# Substitutions in a minibinder against the R46 recombinase

The target was the resolvase/invertase-type catalytic domain of the R46 site-specific recombinase from Escherichia coli.

Target sequence: RLFGYARVSTSQQSLDIQIKGLKEAGVKASRIFTDKASGSSTDRKGLDLLRMKVEEGDVTLVKKLDRLGRDTADMIQLTKEFDAQGVAVRFIDDGISTDGEMGKMVVTILSAVAQAERRRILERTNEGRQEAKLKG

Starting binder sequence: NEREKLERIAEELFELAYKNRDKTATNKDRERVFELFIEFYRELKKRGISKKDLKMRLNLLKWVLRKYGIDVKEVEKKLKEAQ

Structure prediction before any mutation:
């Protein structure tokens, strides 16, 4: 079965564009789930419902990788969860898919991104401390 | 092992690329990003994976580089020159 997910912060026009693209890719309207972050940071009911409905062998289409997750840690966790369910995710505009070995590759690459971000933040913090010492 | 090598290449590549986002990257850092991208490509090609699988894995790297403001067209140009 083919499912779709779309997410925006505020723009209904941007949401409608994503939905249209998912339909053109062959997803039935009844299998498209959406989220709009107007007024609540915890409001991901569309994604939660999608995750409950999909089964092993299903495919979820998303327009872009950053429409699935809000940050790197979120994308890692969601990718792991779909992979554990045996559900492939395909990011149409990015040309990325998680079927087969690609699910583990997505986790590997995003984990490398998260590690690089953490290390760079720590380096910047230490540099600021060293500069303050030298000036003090 | 080859999986560990790919992970190490990716970690160094993204550390340098993140410097571009926070505007502390030097020209040497950017050249190293290009070198590591080419090294990653070569490691994948050694595995004999399909052109489709290679493209998808490179698309993921490009997605990250684009996110950090690296000129992906320049990266693609350097890859063509290295082939």
């Amino acid at each position: 079965r083919l499912f779709g997910y779309a997410r925006v912060s505020t723009s209904q026009q941007s949401l409608d564009i994503q939905i249209k693209g998912l339909k053109e890719a062959g997803v039935k309207a009844s299998r498209i789930f959406t989220d709009k972050a107007s007024g609540s940071s915890t409001d991901r009911k569309g994604l939660d419902l999608l995750r409950m409905k999909v089964e092993e062998g299903d495919v979820t289409l998303v327009k872009k990788l950053d429409r699935l997750g809000r940050d790197t840690a979120d994308m890692i966790q969601l990718t792991k969860e779909f992979d554990a369910q045996g559900v492939a995710v395909r990011f149409i505009d990015d040309g990325i898919s998680t079927d087969g070995e690609m699910g583990k590759m997505v986790v590997t690459i995003l984990s490398a991104v998260a590690q690089a971000e953490r290390r760079r933040i720590l380096e910047r913090t230490n540099e600021g401390r060293q500069e303050a010492k030298l000036k003090g | 092992n080859e999986r560990e090598k790919l992970e190490r290449i990716a970690e160094e590549l993204f550390e340098l690329a993140y410097k571009n986002r926070d505007k502390t990257a030097t020209n040497k850092d950017r050249e190293r990003v290009f070198e590591l991208f080419i090294e990653f490509y070569r490691e994948l090609k050694k595995r004999g994976i399909s052109k489709k699988d290679l493209k998808m894995r490179l698309n993921l790297l490009k997605w990250v580089l684009r996110k950090y403001g690296i000129d992906v067209k320049e990266v693609e140009k350097k890859l063509k020159e290295a082939q």

All structures and outcomes described here are computed predictions, untested by experiment.

## Helices 1 and 3 along the target helix

With A10M, E15M, R57Y and L61F in the binder, predicted affinity fell. Y57 lay against target M102, M105, V106 and I109, but F61 lost the leucine's contact with target I109, and M15 gave up a salt bridge to target R119. Binder F14 also lost target I109 and A112. These losses may have outweighed the gains, and the starting sequence remained the working design.

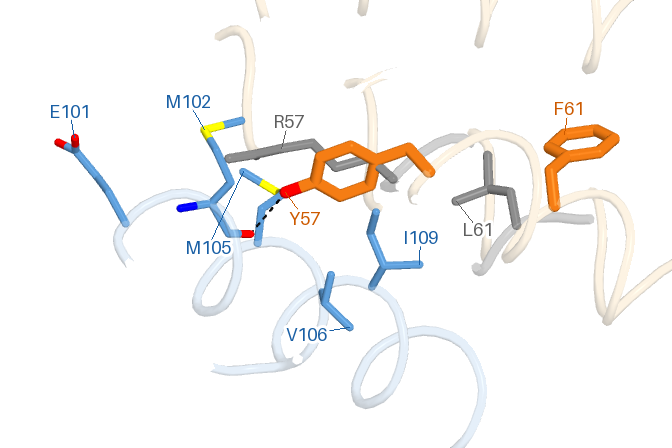
R57Y and L61F near target M102, M105 and I109, with old side chains gray, new ones orange and target residues blue. The close-ups each come from a single predicted structure, whose polar contacts are dashed; the description keeps to bonds found in a majority of the models.

Following E7K, Y18Q, D22M and R57Q, the modelled complex showed essentially unchanged binding, and the variant was not kept. M22 traded salt bridges with target R120 and R124 for packing against them. Q18 hydrogen-bonded to target E117 and Q57 to the backbone of target M102, perhaps compensating for the lost charge pairs.

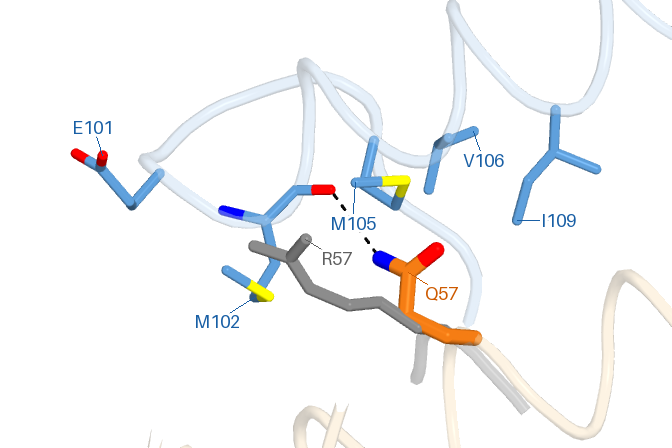
R57Q beside target M102, M105 and V106.

The variant with E7T, F14L, T24I and M56N was predicted to bind far less strongly than the working design. It could not be placed reliably, so its contacts are unknown. F14 had covered target I109, A112 and V113, and M56 had rested on target S97 and M102, so the loss of nonpolar surface on both helices is one possible cause.

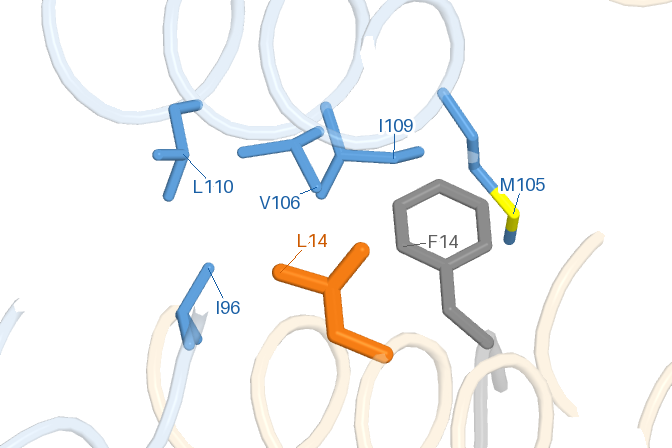
F14L with target I96, M105 and I109, the old binder superimposed on the new pose.

For the F14V, N59F, V64Y and Y68N variant, computed affinity was lower, again without a trustworthy binding geometry. Phenylalanine could not have reproduced the hydrogen bond from N59 to the backbone of target G95, and tyrosine may have been too bulky where V64 met target V113. No single substitution could be blamed.

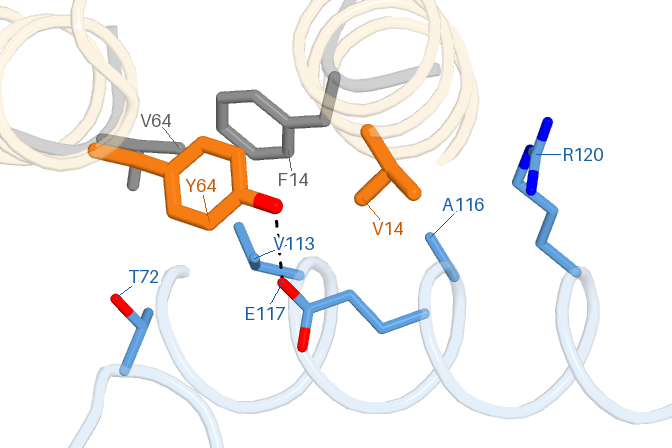
F14V and V64Y with target T72, V113 and E117, the old binder superimposed on the new pose.

After E7R, F14L, T24S and Y68F, the binder was expected to hold slightly more loosely. L14 kept target A112 and V113 but no longer reached I109. S24 lost the hydrogen bond to target R120, while F68, lacking a hydroxyl, exchanged its bond to target E117 for packing on V113. That packing may have softened the losses.

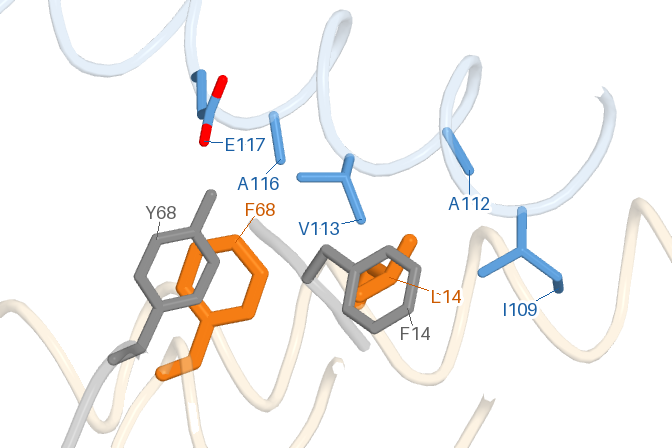
F14L and Y68F around target A112, V113 and E117.

When the binder carried E11I, F14Y, N59Q and W63N, predicted affinity fell sharply, and no dependable pose emerged. The indole of W63 had spanned target L65, M75, D94 and I96, a largely hydrophobic patch that a small amide could hardly cover. That made W63N a plausible cause, though the other substitutions also altered interface residues.

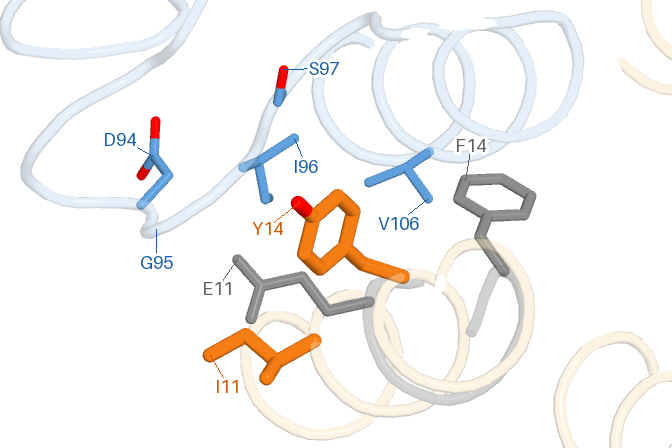
F14Y and E11I with target D94, I96 and V106, the old binder superimposed on the new pose.

## The target's arginines and methionines

Following E7K, Y18Q, D22M and R66K, computed binding was about the same, and the working design stood. K7 still met target T108, Q18 lay against target R120 and M22 against target R124, while position 66 made no lasting contact either way. Once more, the salt bridges of binder D22 and the hydrogen bond from binder T24 appeared dispensable.

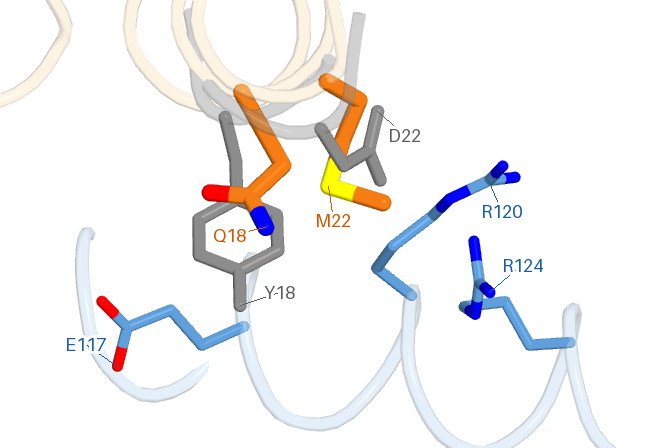
Y18Q and D22M facing target E117, R120 and R124.

The E11M, D22R, M56T and L60Y variant seemed, in the model, to bind far less strongly. Its placement was uncertain, leaving only the old contacts as a guide. D22R put a positive charge where aspartate had paired with target R120 and R124. L60Y put a larger, polar-tipped ring where leucine had fitted among target I96, M105, V106 and I109. Either could have been disruptive.

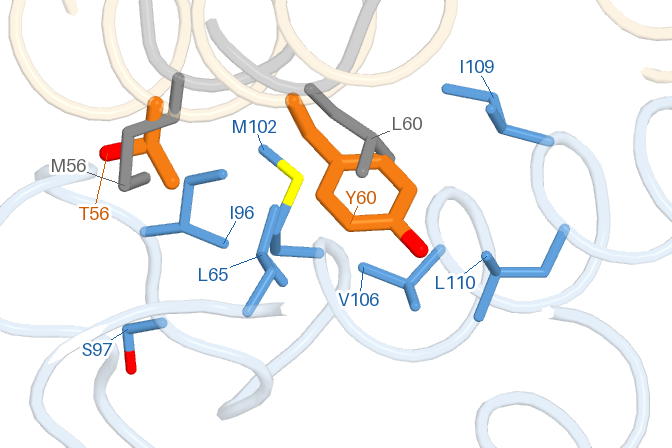
L60Y and M56T near target I96, M102, V106 and I109.

For the variant with L13I, D22M, F40Y and R57L, predicted affinity was far higher, and it became the working design. L57 kept the arginine's contacts with target M102 and M105 and added V106, offering an uncharged side chain to a greasy surface. Y40 stayed on target I109, M22 lay on target R124, and I13 made no stable contact. Since D22M had appeared in two neutral variants, R57L was an attractive explanation, but it was never tested alone.

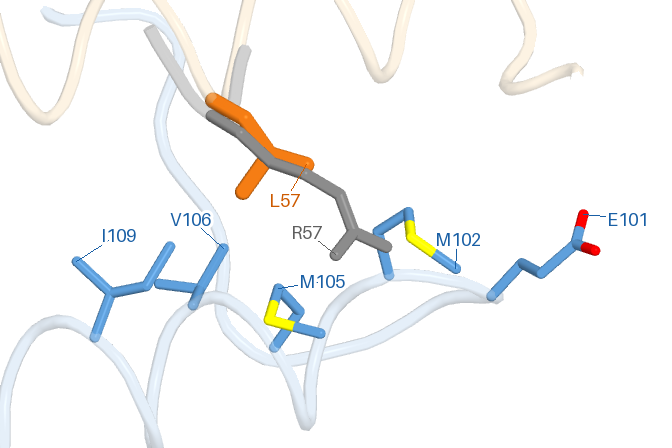
R57L beside target M102, M105 and V106.

## The polar edge of helix 1

After E7K, Y18Q, D29E and R66K, the binder was predicted to bind far more loosely. K7 exchanged target A112 for a hydrogen bond to Q115, Q18 bonded to target E117 and R120, and positions 29 and 66 stayed out of contact. However, binder E11 and E15 lost salt bridges to target R119 and R120, respectively, which may have mattered more. Three of these substitutions had been tolerated together earlier, so their effect may depend on the surrounding sequence.

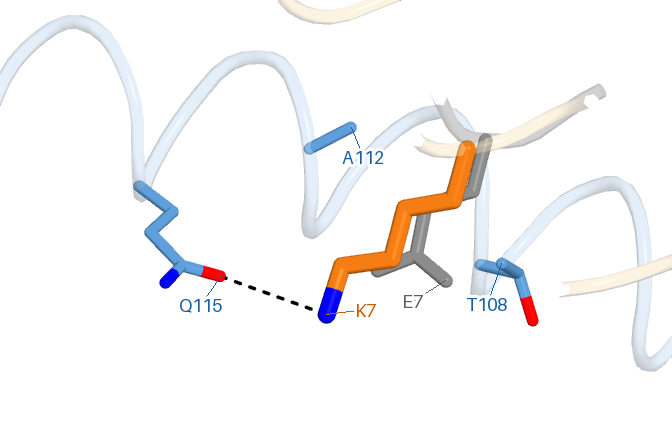
E7K with target T108, A112 and Q115.

With E7H, M22D, D53E and W63S, modelled affinity dropped steeply. H7 shifted onto target S111 while keeping A112, and E53 stayed on target M102, but the restored D22 did not recover its salt bridges. Where tryptophan had covered target L65, T72 and M75, S63 only grazed the surface. As with W63N, uncovering this patch was a likely contributor.

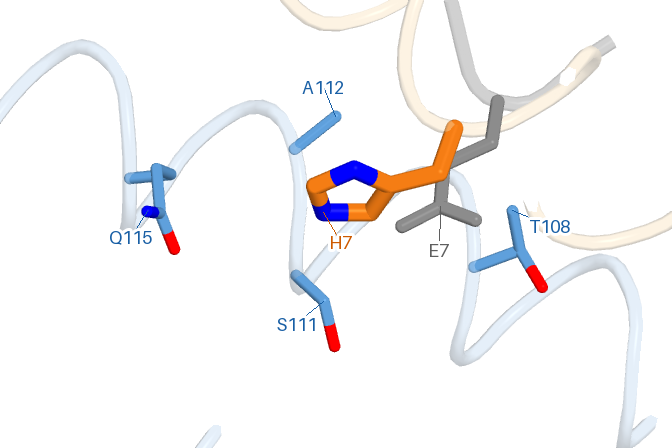
E7H with target T108, S111 and A112.

Following E7S, E15Q, M22W and Y68H, the complex showed greatly impaired binding in the prediction. Neutral Q15 lost the salt bridges to target R119 and R120, H68 lost the hydrogen bond to target E117, and the short S7 scarcely reached target T108 and A112. W22 simply took methionine's place on target R124. The loss of polar pairing probably contributed.

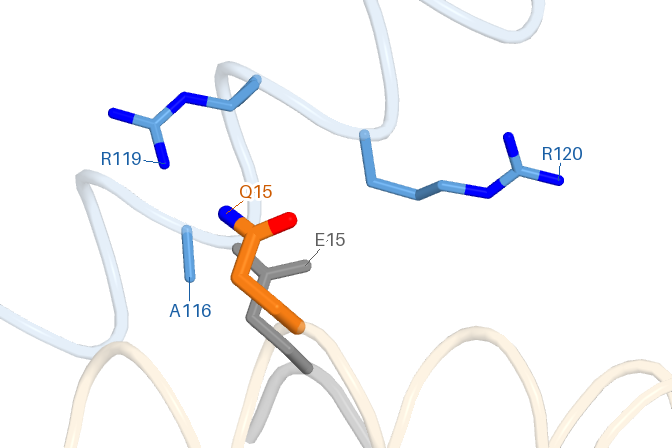
E15Q opposite target A116, R119 and R120.

## The middle of the interface and its flanks

The F14V, T24I, K67L and Y68K variant was predicted to bind more strongly and was carried forward. The compact V14 sat on target A112 and V113, and binder Y18 gained target V113 and A116, perhaps using room the phenyl ring had vacated. L67 only brushed the target, I24 made no persistent contact, and K68 lost the bond to target E117 while approaching the like-charged R120. The contacts explained the gain only partly.

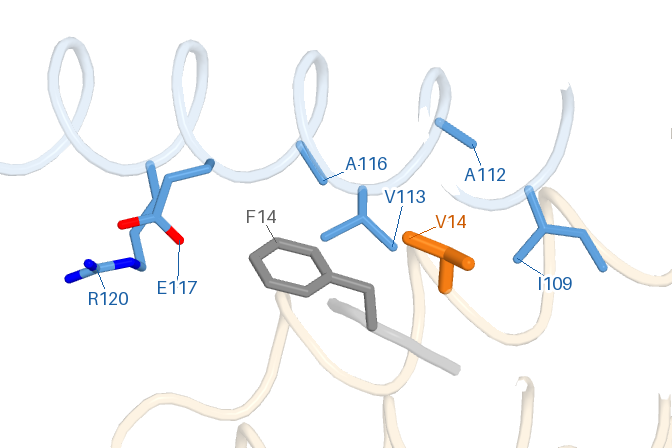
F14V over target A112, V113 and A116.

For Y18V, D53F, M56F and W63I together, computed affinity was far lower, and the binder had no well-defined position. Y18 had stretched from target V113 to R120, and W63 across target L65, T72 and M75, spans that short, branched side chains were unlikely to match. The two new phenylalanines may also have crowded target M102.

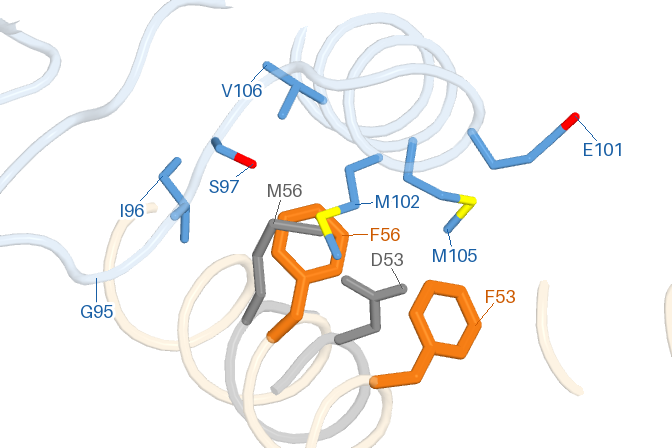
M56F and D53F near target I96, M102 and V106.

After A10V, L60I, L67Q and I70L, looser binding was predicted. I60 kept the leucine's partners, target I96, V106 and I109, and neither Q67 nor L70 engaged the target. V10 met target A112 and V113 instead of I109, while binder V14 lost target A112 and binder Y18 lost target V113. Extra bulk at position 10 may have nudged helix 1 out of place.

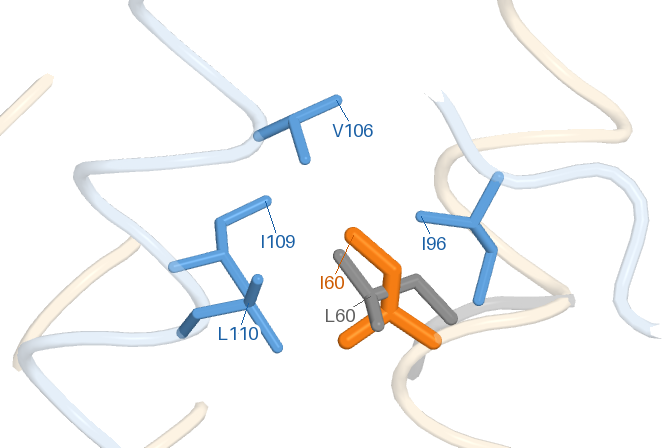
L60I among target I96, V106 and I109.

Once the binder carried R3M, Y18Q, L58Q and L60A, predicted affinity rose, and this variant became the working design. R3 had hovered near target K104, a like charge, whereas M3 settled on target M102 and M105, plausibly extending the hydrophobic interface. Q18 kept the hydrogen bond to target E117, and Q58 lay off the interface. A60 retained only target I96, so the gain came with less contact at that position.

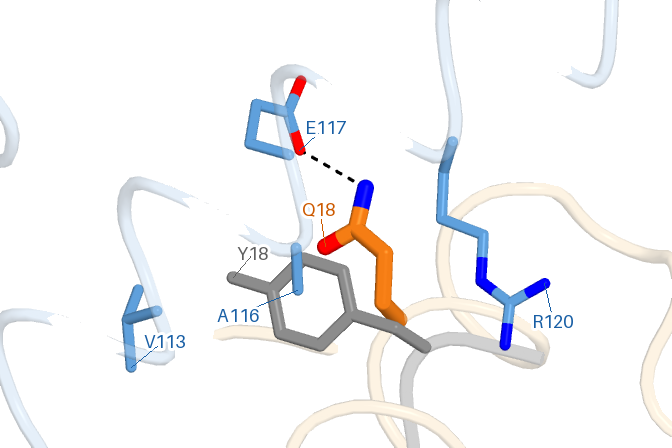
Y18Q beside target A116, E117 and R120.

Following Q18Y, M22E, K23G and L67K, modelled binding was severely impaired, with no reliable pose to interpret. Y18 and K67 had both been present in earlier working designs. Glutamate may have upset the packing of M22 on target R120, or glycine may have loosened the loop after helix 1, but the contacts could not settle this.

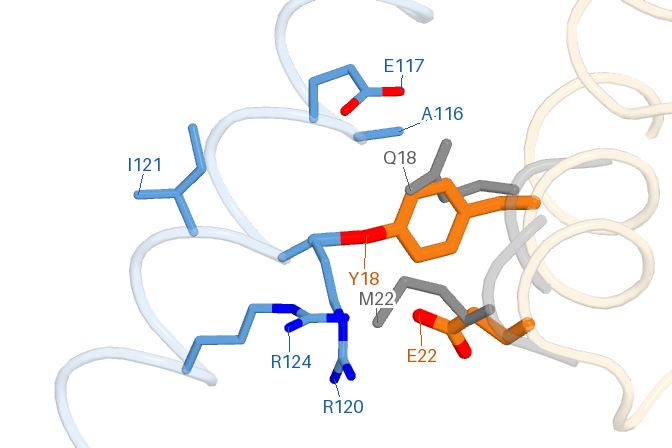
Q18Y and M22E near target E117, R120 and R124.

## The interface as a whole

The best design overall carried R3M, L13I, F14V, Y18Q, D22M, T24I, F40Y, R57L, L58Q, L60A, K67L and Y68K. It was predicted to bind far better than the start, through a confidently modelled interface.

Final binder sequence: NEMEKLERIAEEIVELAQKNRMKIATNKDRERVFELFIEYYRELKKRGISKKDLKMLQNALKWVLRLKGIDVKEVEKKLKEAQ

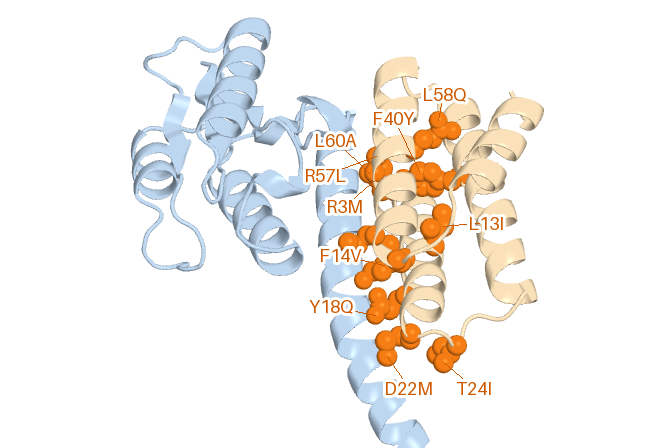
The final complex, with the target pale blue, the binder pale orange and side chains that differ from the start as orange spheres.

Because substitutions always came in groups, the preferences at individual positions are inferences. The predictions favored nonpolar cover for target M102, M105 and V106, supplied by binder M3, L6, M56 and L57. They favored tryptophan at binder position 63, against target L65, T72, M75 and L110; every variant that replaced it fared far worse. Along target I109, A112 and V113, they favored the aliphatic binder residues A10, V14, L61 and V64, while alanine sufficed at position 60.

Around this core, the predictions favored polar partners: binder E15 for target R119, binder Q18, R21 and K68 for target E117, and binder N59 for the backbone of target G95. Methionine served at binder position 22 without a salt bridge. They disfavored variants that shrank binder W63, neutralized E15, enlarged A10, replaced M56 or N59, or put aromatic rings at positions 57, 60, 61 or 64.